The target is ribosome-binding factor A from Syntrophobacterales, possibly a single domain of it: MGGQRTERVADLIQKEVAYIIQRKVRDPRLVGITITAVRMSRDLKRATVFYCDTLGRHERSDIDAAFAKARTFIRRELAERVYLRYLPDLSFVYDDSFDYGEKIDLLLRKIHGNG

The starting binder is a nanobody: EVQLQASGGGLVQAGGSLRLSCAASGRTSIIRTMAWFRQAPGKEREFVTAIIVDYGITSYTDSVKGRFTISRDNAKNTVYLEMNSLKPEDTAVYYCATSKRILIGQSPYQENYDYWGQGTQVTVSS

Backbone model:
Amino acid sequence: MGGQRTERVADLIQKEVAYIIQRKVRDPRLVGITITAVRMSRDLKRATVFYCDTLGRHERSDIDAAFAKARTFIRRELAERVYLRYLPDLSFVYDDSFDYGEKIDLLLRKIHGNG
Amino acid sequence: EVQLQASGGGLVQAGGSLRLSCAASGRTSIIRTMAWFRQAPGKEREFVTAIIVDYGITSYTDSVKGRFTISRDNAKNTVYLEMNSLKPEDTAVYYCATSKRILIGQSPYQENYDYWGQGTQVTVSS
């Protein structure tokens, strides 16, 4: 029951943060960013926000700097839309799983000779 | 502004069923959480159930779990409270309320709600 609640809150936070980034954040380095997942700590005090960059127009270090600059604003906007006992701290982390999945697909195709 | 109209109350025998409706009008796009509270004579208003409308996440006070169900229609303007296995202790005026915020773990607290309906009387006889 607690684990299901944490996952449902994480799904909710993912959608709300994605909305805020898309509609409220004006930093051009965050255009094309997709929020792929959120992981909540068990006490709901921390949220790890995973992202990927679908446009590839900026270096990852520039995107990380954009998130660092926008973090307080994103958290404040979240508080206007969502009320929890503790507003979670947000960390933004690049989602390597998409890159890893593509790498696996390429290796499987090479083994089968499809190229 | 949001206006709320609760309906569907009435007199029912113990063990019976009743379905309440809460219809919202006005600026309904701002509604993020909808809830039912109830107040029996001489008692404080108490939380019954809530739903986070866009996510369908529900919560219930312990005394109604398994007997009451909150749901929302596809039009997003009306929530329902299906009340089964009614007991005389369920007798109260039932109020619907809405919040402009998504209430996570905070739905039981009436101060978190922005708009309130006038209520509908539910009376459960022995």
């Amino acid at each position: 029951m607690g684990g299901q609640r944490t996952e449902r809150v994480a799904d909710l936070i993912q959608k709300e943060v994605a909305y805020i980034i898309q509609r409220k954040v004006r930093d051009p380095r965050l255009v094309g960013i997709t929020i792929t997942a959120v992981r909540m700590s068990r006490d709901l005090k921390r949220a790890t926000v995973f992202y990927c960059d679908t446009l590839g127009r900026h270096e990852r270090s520039d995107i990380d700097a954009a998130f660092a600059k926008a973090r307080t604003f994103i958290r404040r906007e979240l508080a206007e839309r969502v009320y929890l006992r503790y507003l979670p701290d947000l960390s933004f982390v690049y989602d390597d799983s998409f890159d890893y999945g593509e790498k696996i697909d390429l290796l499987l195709r090479k083994i089968h000779g499809n190229g | 502004e949001v206006q709320l109209q609760a309906s569907g109350g009435g007199l029912v025998q113990a063990g019976g069923s009743l379905r309440l409706s809460c219809a919202a009008s006005g600026r309904t796009s701002i509604i993020r959480t909808m809830a039912w509270f109830r107040q029996a004579p001489g008692k404080e208003r108490e939380f019954v159930t809530a739903i986070i409308v866009d996510y369908g996440i529900t919560s219930y006070t312990d005394s109604v779990k398994g007997r009451f169900t909150i749901s929302r229609d596809n039009a997003k303007n009306t929530v329902y409270l299906e009340m089964n296995s009614l007991k005389p202790e369920d007798t109260a005026v039932y109020y619907c309320a809405t919040s402009k915020r998504i209430l996570i773990g905070q739905s039981p607290y009436q101060e978190n709600y922005d708009y309130w309906g006038q209520g509908t009387q539910v009376t459960v006889s022995s």

Residues are numbered sequentially along each chain, not by an antibody scheme. The site on the target joins a helical face, including Val9, Leu12, Lys15 and Glu16, to a second helical segment, Ala79 to Arg81, and the loop from Val82 to Arg85. All structures and binding effects described here come from computation, not experiment.

The binder's CDR3 runs along this loop. Its Ile102 forms backbone hydrogen bonds with target Arg81 and Tyr83, and its Ile104 does so with Tyr83, while binder Arg101, Leu103, Gln106 and Asn112 all touch Tyr83. In CDR2, Tyr55 lies against target Leu12 and Lys15 and hydrogen-bonds to Glu16. In CDR1, Arg32 sits near the like charge of target Arg81. Each variant is made from and compared with the reference, the best design so far, which is initially the starting nanobody.

## Variant 1: positions 102 and 104

Glutamine in place of Ile102, with valine in place of Ile104, is expected to reduce affinity sharply. In the reference, Ile102 contacts target Leu12, Glu16 and Val82, and Ile104 contacts Val9, Leu12, Val82 and Leu84. The variant has no reliably modelled complex. A polar amide and a shorter side chain may cover this largely hydrophobic surface poorly. The reference is unchanged.

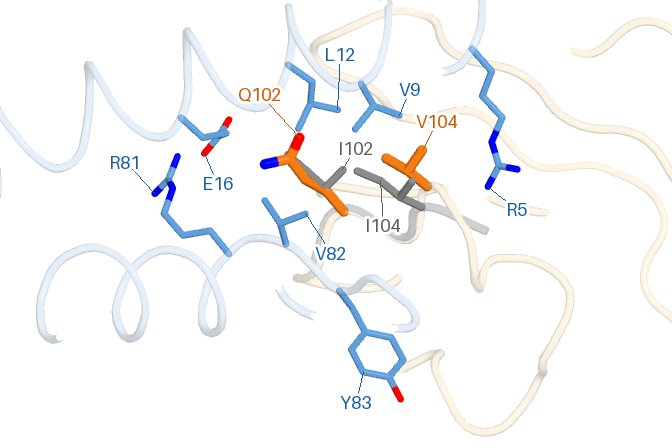
Glutamine in place of Ile102 and valine in place of Ile104, overlaid on the reference pose near target Val9, Leu12 and Val82, with old side chains gray, new ones orange and target residues blue. Only one of the repeated predictions is pictured each time, with dashes for its possible hydrogen bonds; the text counts only contacts that most of the models share.

## Variant 2: positions 32 and 102

With tyrosine in place of Arg32 and leucine in place of Ile102, computed binding goes down steeply. Tyrosine removes the like charge near target Arg81 and leucine keeps position 102 hydrophobic, yet the binder cannot be placed with confidence. No new contacts are available to explain the loss, and neither replacement is kept.

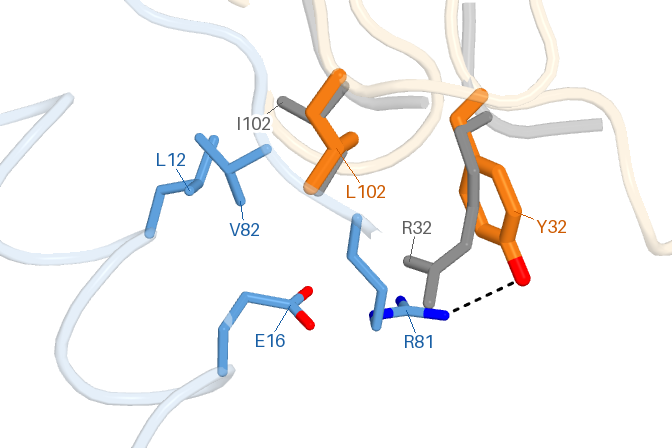
Tyrosine in place of Arg32 and leucine in place of Ile102, with target Leu12, Glu16, Arg81 and Val82.

## Variant 3: positions 101 and 112

Lysine in place of Arg101, together with arginine in place of Asn112, is predicted to be advantageous. Arg101 lies against target Glu80, Arg81 and Tyr83; lysine contacts Arg81, Val82 and Tyr83 and donates a hydrogen bond to the backbone of Ala79. Its ammonium group plausibly suits the end of a helix, where carbonyls often lack partners. Arg112 keeps the asparagine's contact with target Tyr83 and adds a hydrogen bond to it, and binder Ile57 now meets target Leu12. Either replacement could drive the gain, and both enter the new reference.

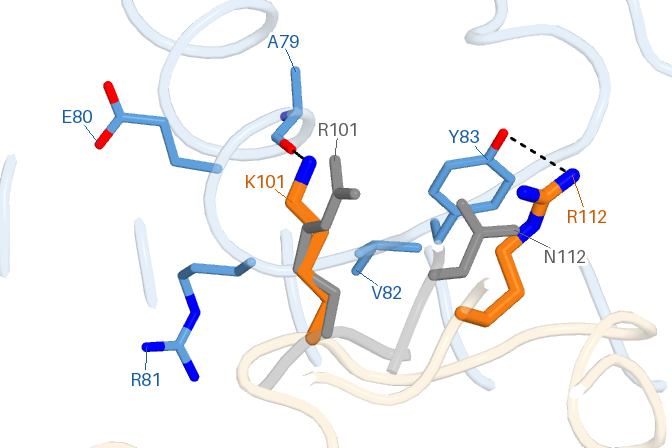
Lysine in place of Arg101 and arginine in place of Asn112, with target Ala79 to Tyr83.

## Variant 4: positions 33, 106 and 107

Computed binding goes up substantially with valine in place of Thr33, phenylalanine in place of Gln106 and valine in place of Ser107. In the current reference Gln106 touches only target Tyr83, whereas the phenyl ring spans Tyr83, Leu84 and Arg85, a stretch that offers aromatic and aliphatic surface.

Positions 33 and 107 make no steady target contact before or after, so any effect of theirs is probably indirect. Binder Arg32 gains a salt bridge with target Glu16 and a hydrogen bond to the Arg81 backbone, while Ile57 leaves target Leu12. The ring is a plausible contributor, but its effect is not isolated. This variant becomes the reference.

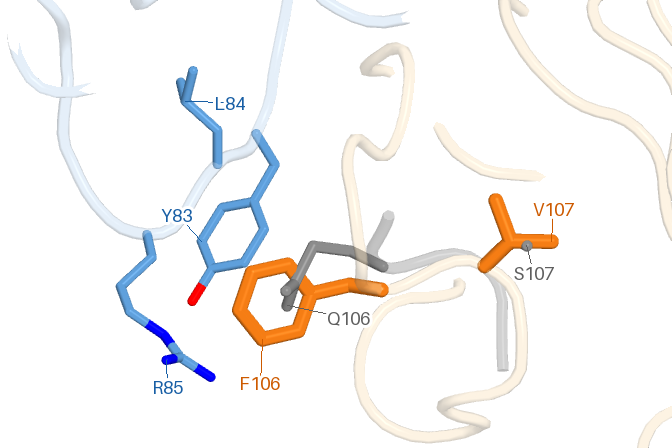
Phenylalanine in place of Gln106 and valine in place of Ser107, with target Tyr83, Leu84 and Arg85.

## Variant 5: positions 106 and 112

Methionine in place of Phe106, with asparagine in place of Arg112, is predicted to be strongly damaging. Methionine still reaches target Tyr83 and Leu84 but not Arg85, and asparagine touches Tyr83 without hydrogen-bonding to it. Binder Asp54 also comes near the like charge of target Glu16. Thinner coverage of the loop and this repulsion may both contribute, and the reference stands.

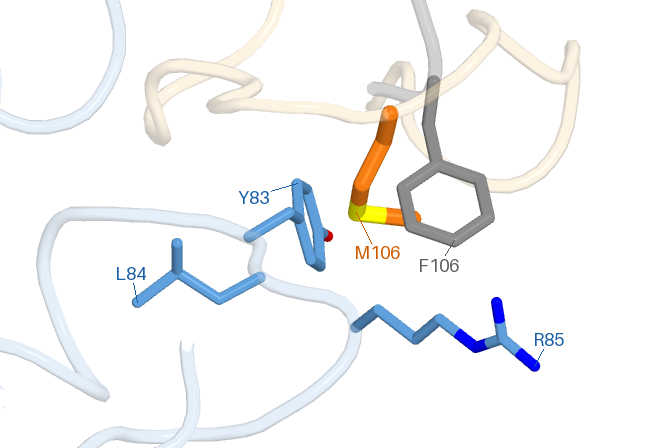
Methionine in place of Phe106, with target Tyr83, Leu84 and Arg85.

## Variant 6: positions 52, 103 and 104

Alanine in place of Ile52, isoleucine in place of Leu103 and leucine in place of Ile104 are together expected to reduce affinity greatly. In the reference, Ile52 rests on target Leu12, Leu103 on Tyr83, and Ile104 on the patch from Val9 to Leu84. No dependable binding mode emerges for the variant, which is dropped. All the new side chains are nonpolar, suggesting that size or branching matters too.

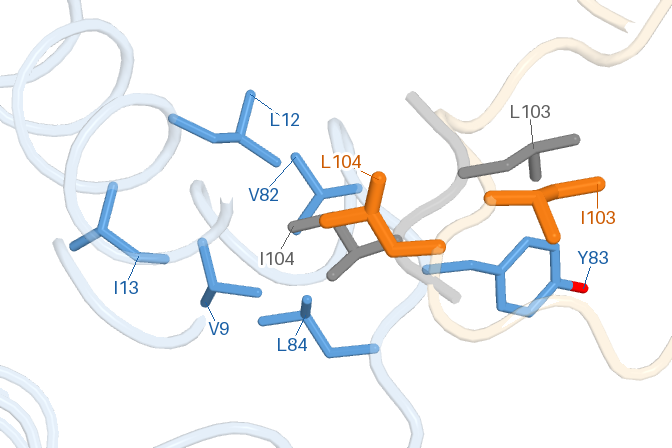
Isoleucine in place of Leu103 and leucine in place of Ile104, with target Val9, Leu12, Tyr83 and Leu84.

## Variant 7: positions 52 and 101

Computed binding goes down with tyrosine in place of Ile52 and glutamine in place of Lys101. Tyrosine keeps the contact with target Leu12. Glutamine hydrogen-bonds to the backbone of target Val82 instead of Ala79, and no longer touches Glu80 as the reference lysine does.

Elsewhere, binder Arg32 loses its bonds to target Glu16 and Arg81, and Tyr55 leaves target Leu12. New contacts, Ile57 with target Lys15 and Ile104 with target Ile13, apparently fail to compensate. The reference is retained.

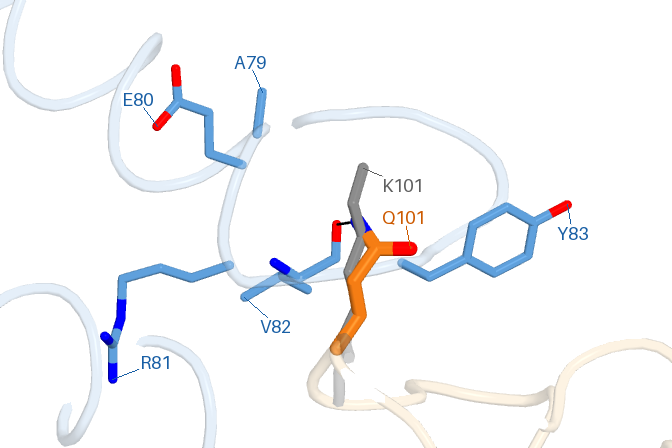
Glutamine in place of Lys101, with target Ala79 to Tyr83.

## Variant 8: positions 106 and 112

Glutamine in place of Phe106 and asparagine in place of Arg112, both starting residues, are predicted to be very damaging. Position 106 gives up target Leu84 and Arg85, and position 112 loses its hydrogen bond to Tyr83. Lys101 and the valines at 33 and 107 remain, so they appear insufficient to sustain the predicted gain alone. The reversions are not kept.

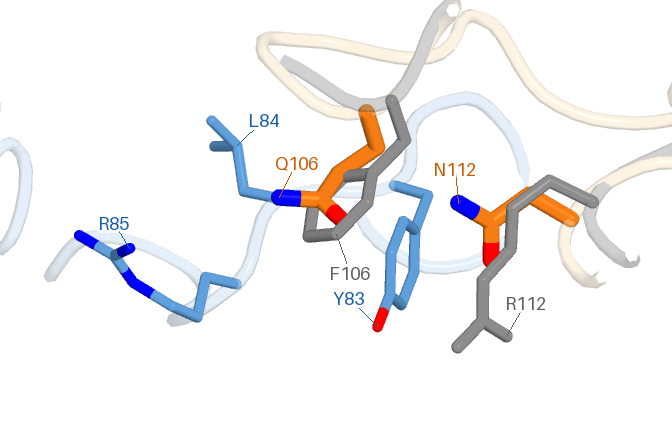
Glutamine in place of Phe106 and asparagine in place of Arg112, with target Tyr83, Leu84 and Arg85.

## Variant 9: positions 102 and 106

A large fall in affinity is expected from tyrosine in place of Ile102 and tryptophan in place of Phe106. Ile102 now sits against target Glu16 while its backbone pairs with the loop, and Phe106 covers Tyr83 to Arg85. The variant's placement is uncertain; the bulkier side chains may crowd the interface. The reference holds.

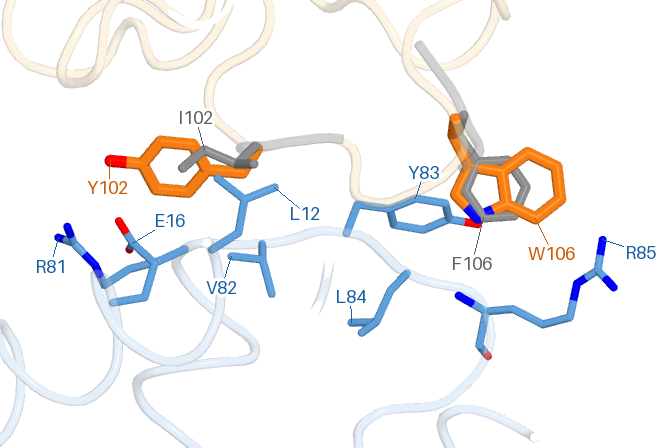
Tyrosine in place of Ile102 and tryptophan in place of Phe106, overlaid on the reference pose near target Glu16 and Arg81 to Arg85.

## Variant 10: positions 102 and 112

When tyrosine in place of Ile102 is paired with tryptophan in place of Arg112, computed binding goes down sharply. The variant, which is set aside, yields no trustworthy complex even with Phe106 intact. This is consistent with a poor fit for tyrosine at the backbone-paired position, though removing the arginine that bonds to target Tyr83 could also be responsible.

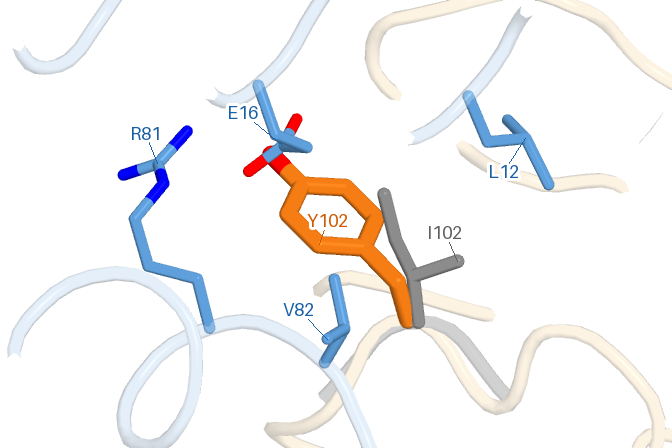
Tyrosine in place of Ile102, overlaid on the reference pose near target Leu12, Glu16, Arg81 and Val82.

## Variant 11: positions 55, 106 and 112

Histidine in place of Tyr55, leucine in place of Phe106 and glutamine in place of Arg112 are predicted to be severely damaging. Tyr55 covers target Leu12, Lys15 and Glu16 and hydrogen-bonds to Glu16, which the shorter histidine may not reach. The other replacements remove the ring and the arginine beside target Tyr83. Without a credible modelled complex the cause remains unresolved, and nothing is carried forward.

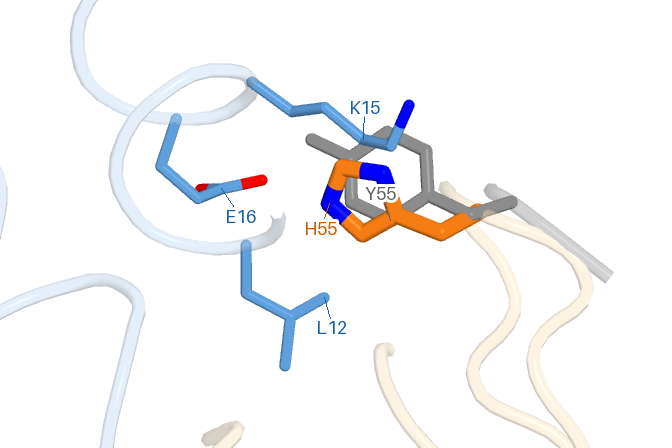
Histidine in place of Tyr55, overlaid on the reference pose near target Leu12, Lys15 and Glu16.

## Variant 12: positions 101, 106 and 112

Arginine in place of Lys101, methionine in place of Phe106 and asparagine in place of Arg112 are expected to reduce affinity markedly. This is variant 5 with arginine restored at 101, and unlike that variant it cannot be positioned reliably. The difference hints that lysine, with its bond to target Ala79, helps seat CDR3 in a way that positive charge alone does not. The reference stays.

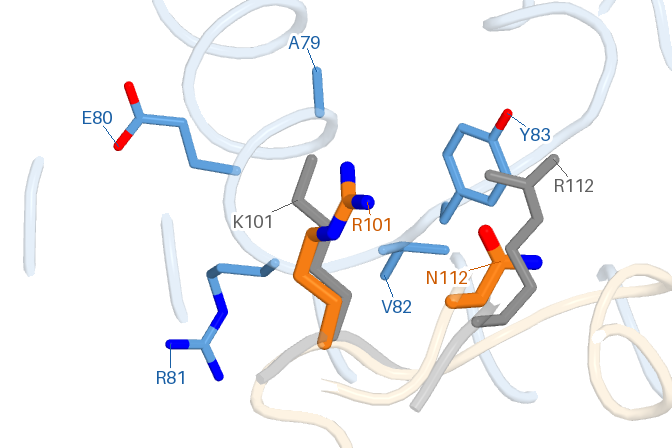
Arginine in place of Lys101 and asparagine in place of Arg112, with target Ala79 to Tyr83.

## Variant 13: positions 102 and 106

Computed binding goes far down with leucine in place of Ile102 and serine in place of Phe106. No convincing complex is obtained. Serine is probably too small to cover target Tyr83 to Arg85, and leucine, also present in variant 2, may fit beside Glu16 less well than isoleucine. Neither is adopted.

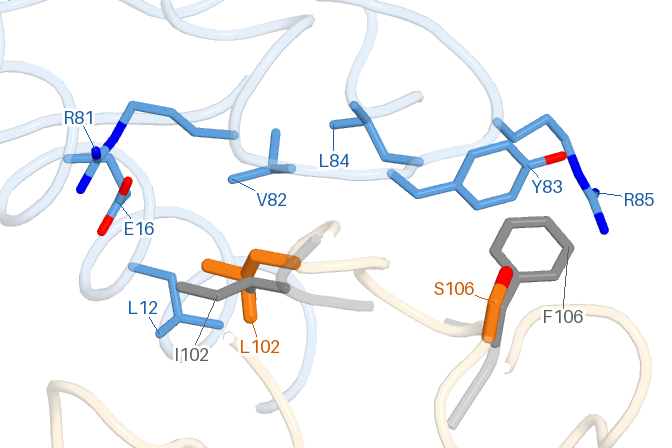
Leucine in place of Ile102 and serine in place of Phe106, overlaid on the reference pose near target Glu16 and Arg81 to Arg85.

## Variant 14: positions 55, 103 and 105

The combination of serine in place of Tyr55, phenylalanine in place of Leu103 and aspartate in place of Gly105 is predicted to be highly damaging. It strips a ring from the target's helical face, adds bulk beside target Tyr83, and replaces a flexible glycine that only grazes target Arg5. Aspartate could in principle pair with that arginine, but the binding mode is too uncertain to show this. The variant is discarded.

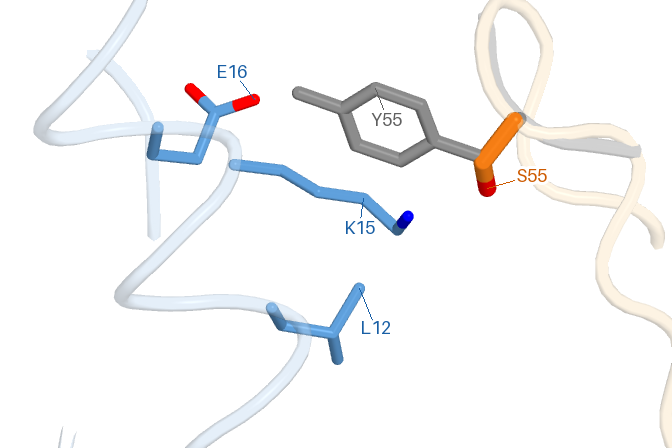
Serine in place of Tyr55, overlaid on the reference pose near target Leu12, Lys15 and Glu16.

## Variant 15: positions 55, 106 and 112

With arginine in place of Tyr55, isoleucine in place of Phe106 and glutamine in place of Arg112, affinity is expected to fall steeply. Arginine might complement target Asp11 or Glu16, but would also lie near Lys15. As in variant 11, contacts with both the helix and the loop are altered at once, and no well-defined complex results. The reference is unchanged.

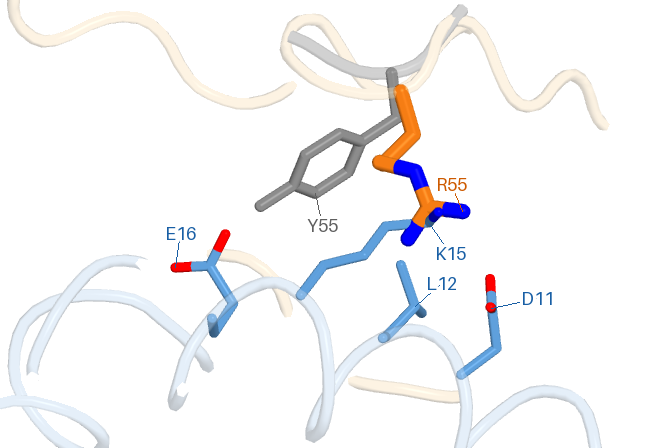
Arginine in place of Tyr55, overlaid on the reference pose near target Asp11, Leu12, Lys15 and Glu16.

## Variant 16: positions 106, 107 and 112

Glutamine in place of Phe106, proline in place of Val107 and asparagine in place of Arg112 make computed binding go down heavily. Glutamine merely brushes target Tyr83, Leu84 and Arg85, asparagine lacks the hydrogen bond to Tyr83, and proline, like valine, has no steady target contact. Binder Ile102 also loses its contact with target Glu16, while Asp54 approaches that like charge. Proline thus fails to rescue the replacements of variant 8, and the reference stands.

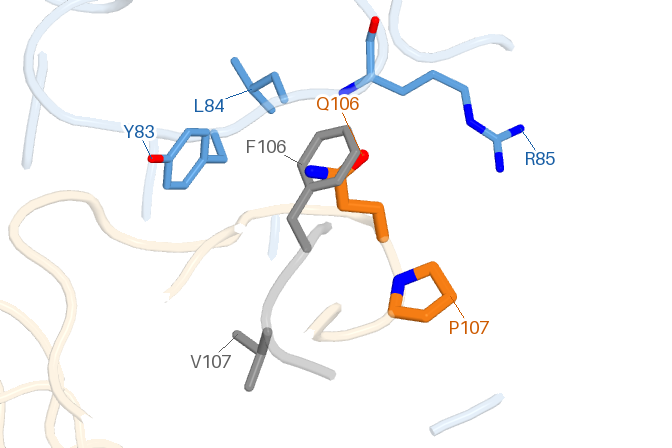
Glutamine in place of Phe106 and proline in place of Val107, with the reference binder overlaid on the variant's pose near target Tyr83, Leu84 and Arg85.

## Variant 17: positions 101, 102 and 106

Tryptophan in place of Lys101, valine in place of Ile102 and aspartate in place of Phe106 are predicted to be very damaging. They remove the amine that bonds to target Ala79, shorten the side chain against Glu16, and put a charge where a ring covered Tyr83 to Arg85. Any of these could matter, since the variant has no reliable placement. It is not retained.

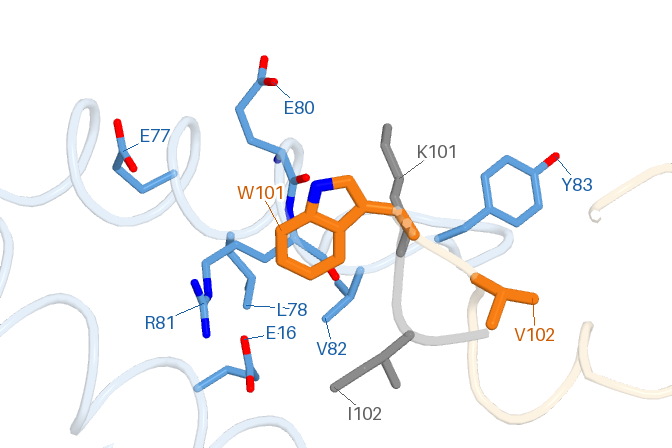
Tryptophan in place of Lys101 and valine in place of Ile102, overlaid on the reference pose near target Glu16 and Glu80 to Tyr83.

## The final design

The best design overall is variant 4: EVQLQASGGGLVQAGGSLRLSCAASGRTSIIRVMAWFRQAPGKEREFVTAIIVDYGITSYTDSVKGRFTISRDNAKNTVYLEMNSLKPEDTAVYYCATSKKILIGFVPYQERYDYWGQGTQVTVSS

It differs from the start by Val33, Lys101, Phe106, Val107 and Arg112. These replacements together are expected to enhance affinity greatly, and the interface is modelled with confidence.

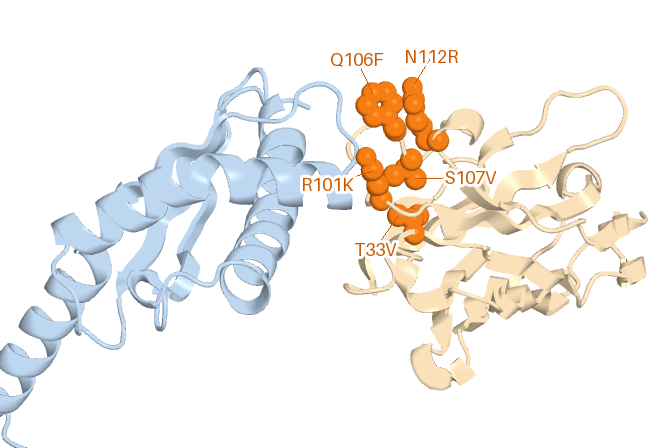
The whole final complex, with the target pale blue, the binder pale orange and side chains that differ from the start as orange spheres.

## What the target wants

The predictions favor a CDR3 whose backbone pairs with target Arg81 and Tyr83, with isoleucine at 102 against Glu16 and at 104 against Val9, Leu12, Val82 and Leu84. Around target Tyr83 they favor lysine at 101, bonded to the Ala79 backbone; leucine at 103; phenylalanine at 106, extending to Leu84 and Arg85; and a hydrogen-bonding arginine at 112. On the target's helical face, they favor binder Ile52 and Tyr55 over Leu12, with Tyr55 and Arg32 supplying polar partners for Glu16.

They disfavor reshaping Ile102 or Ile104, even conservatively, replacing Tyr55, and giving up Phe106 and Arg112 together. Bringing binder Asp54 near target Glu16 also accompanies weaker computed binding. Because every variant combines replacements, these preferences are inferred from groups of changes and are not established for single residues.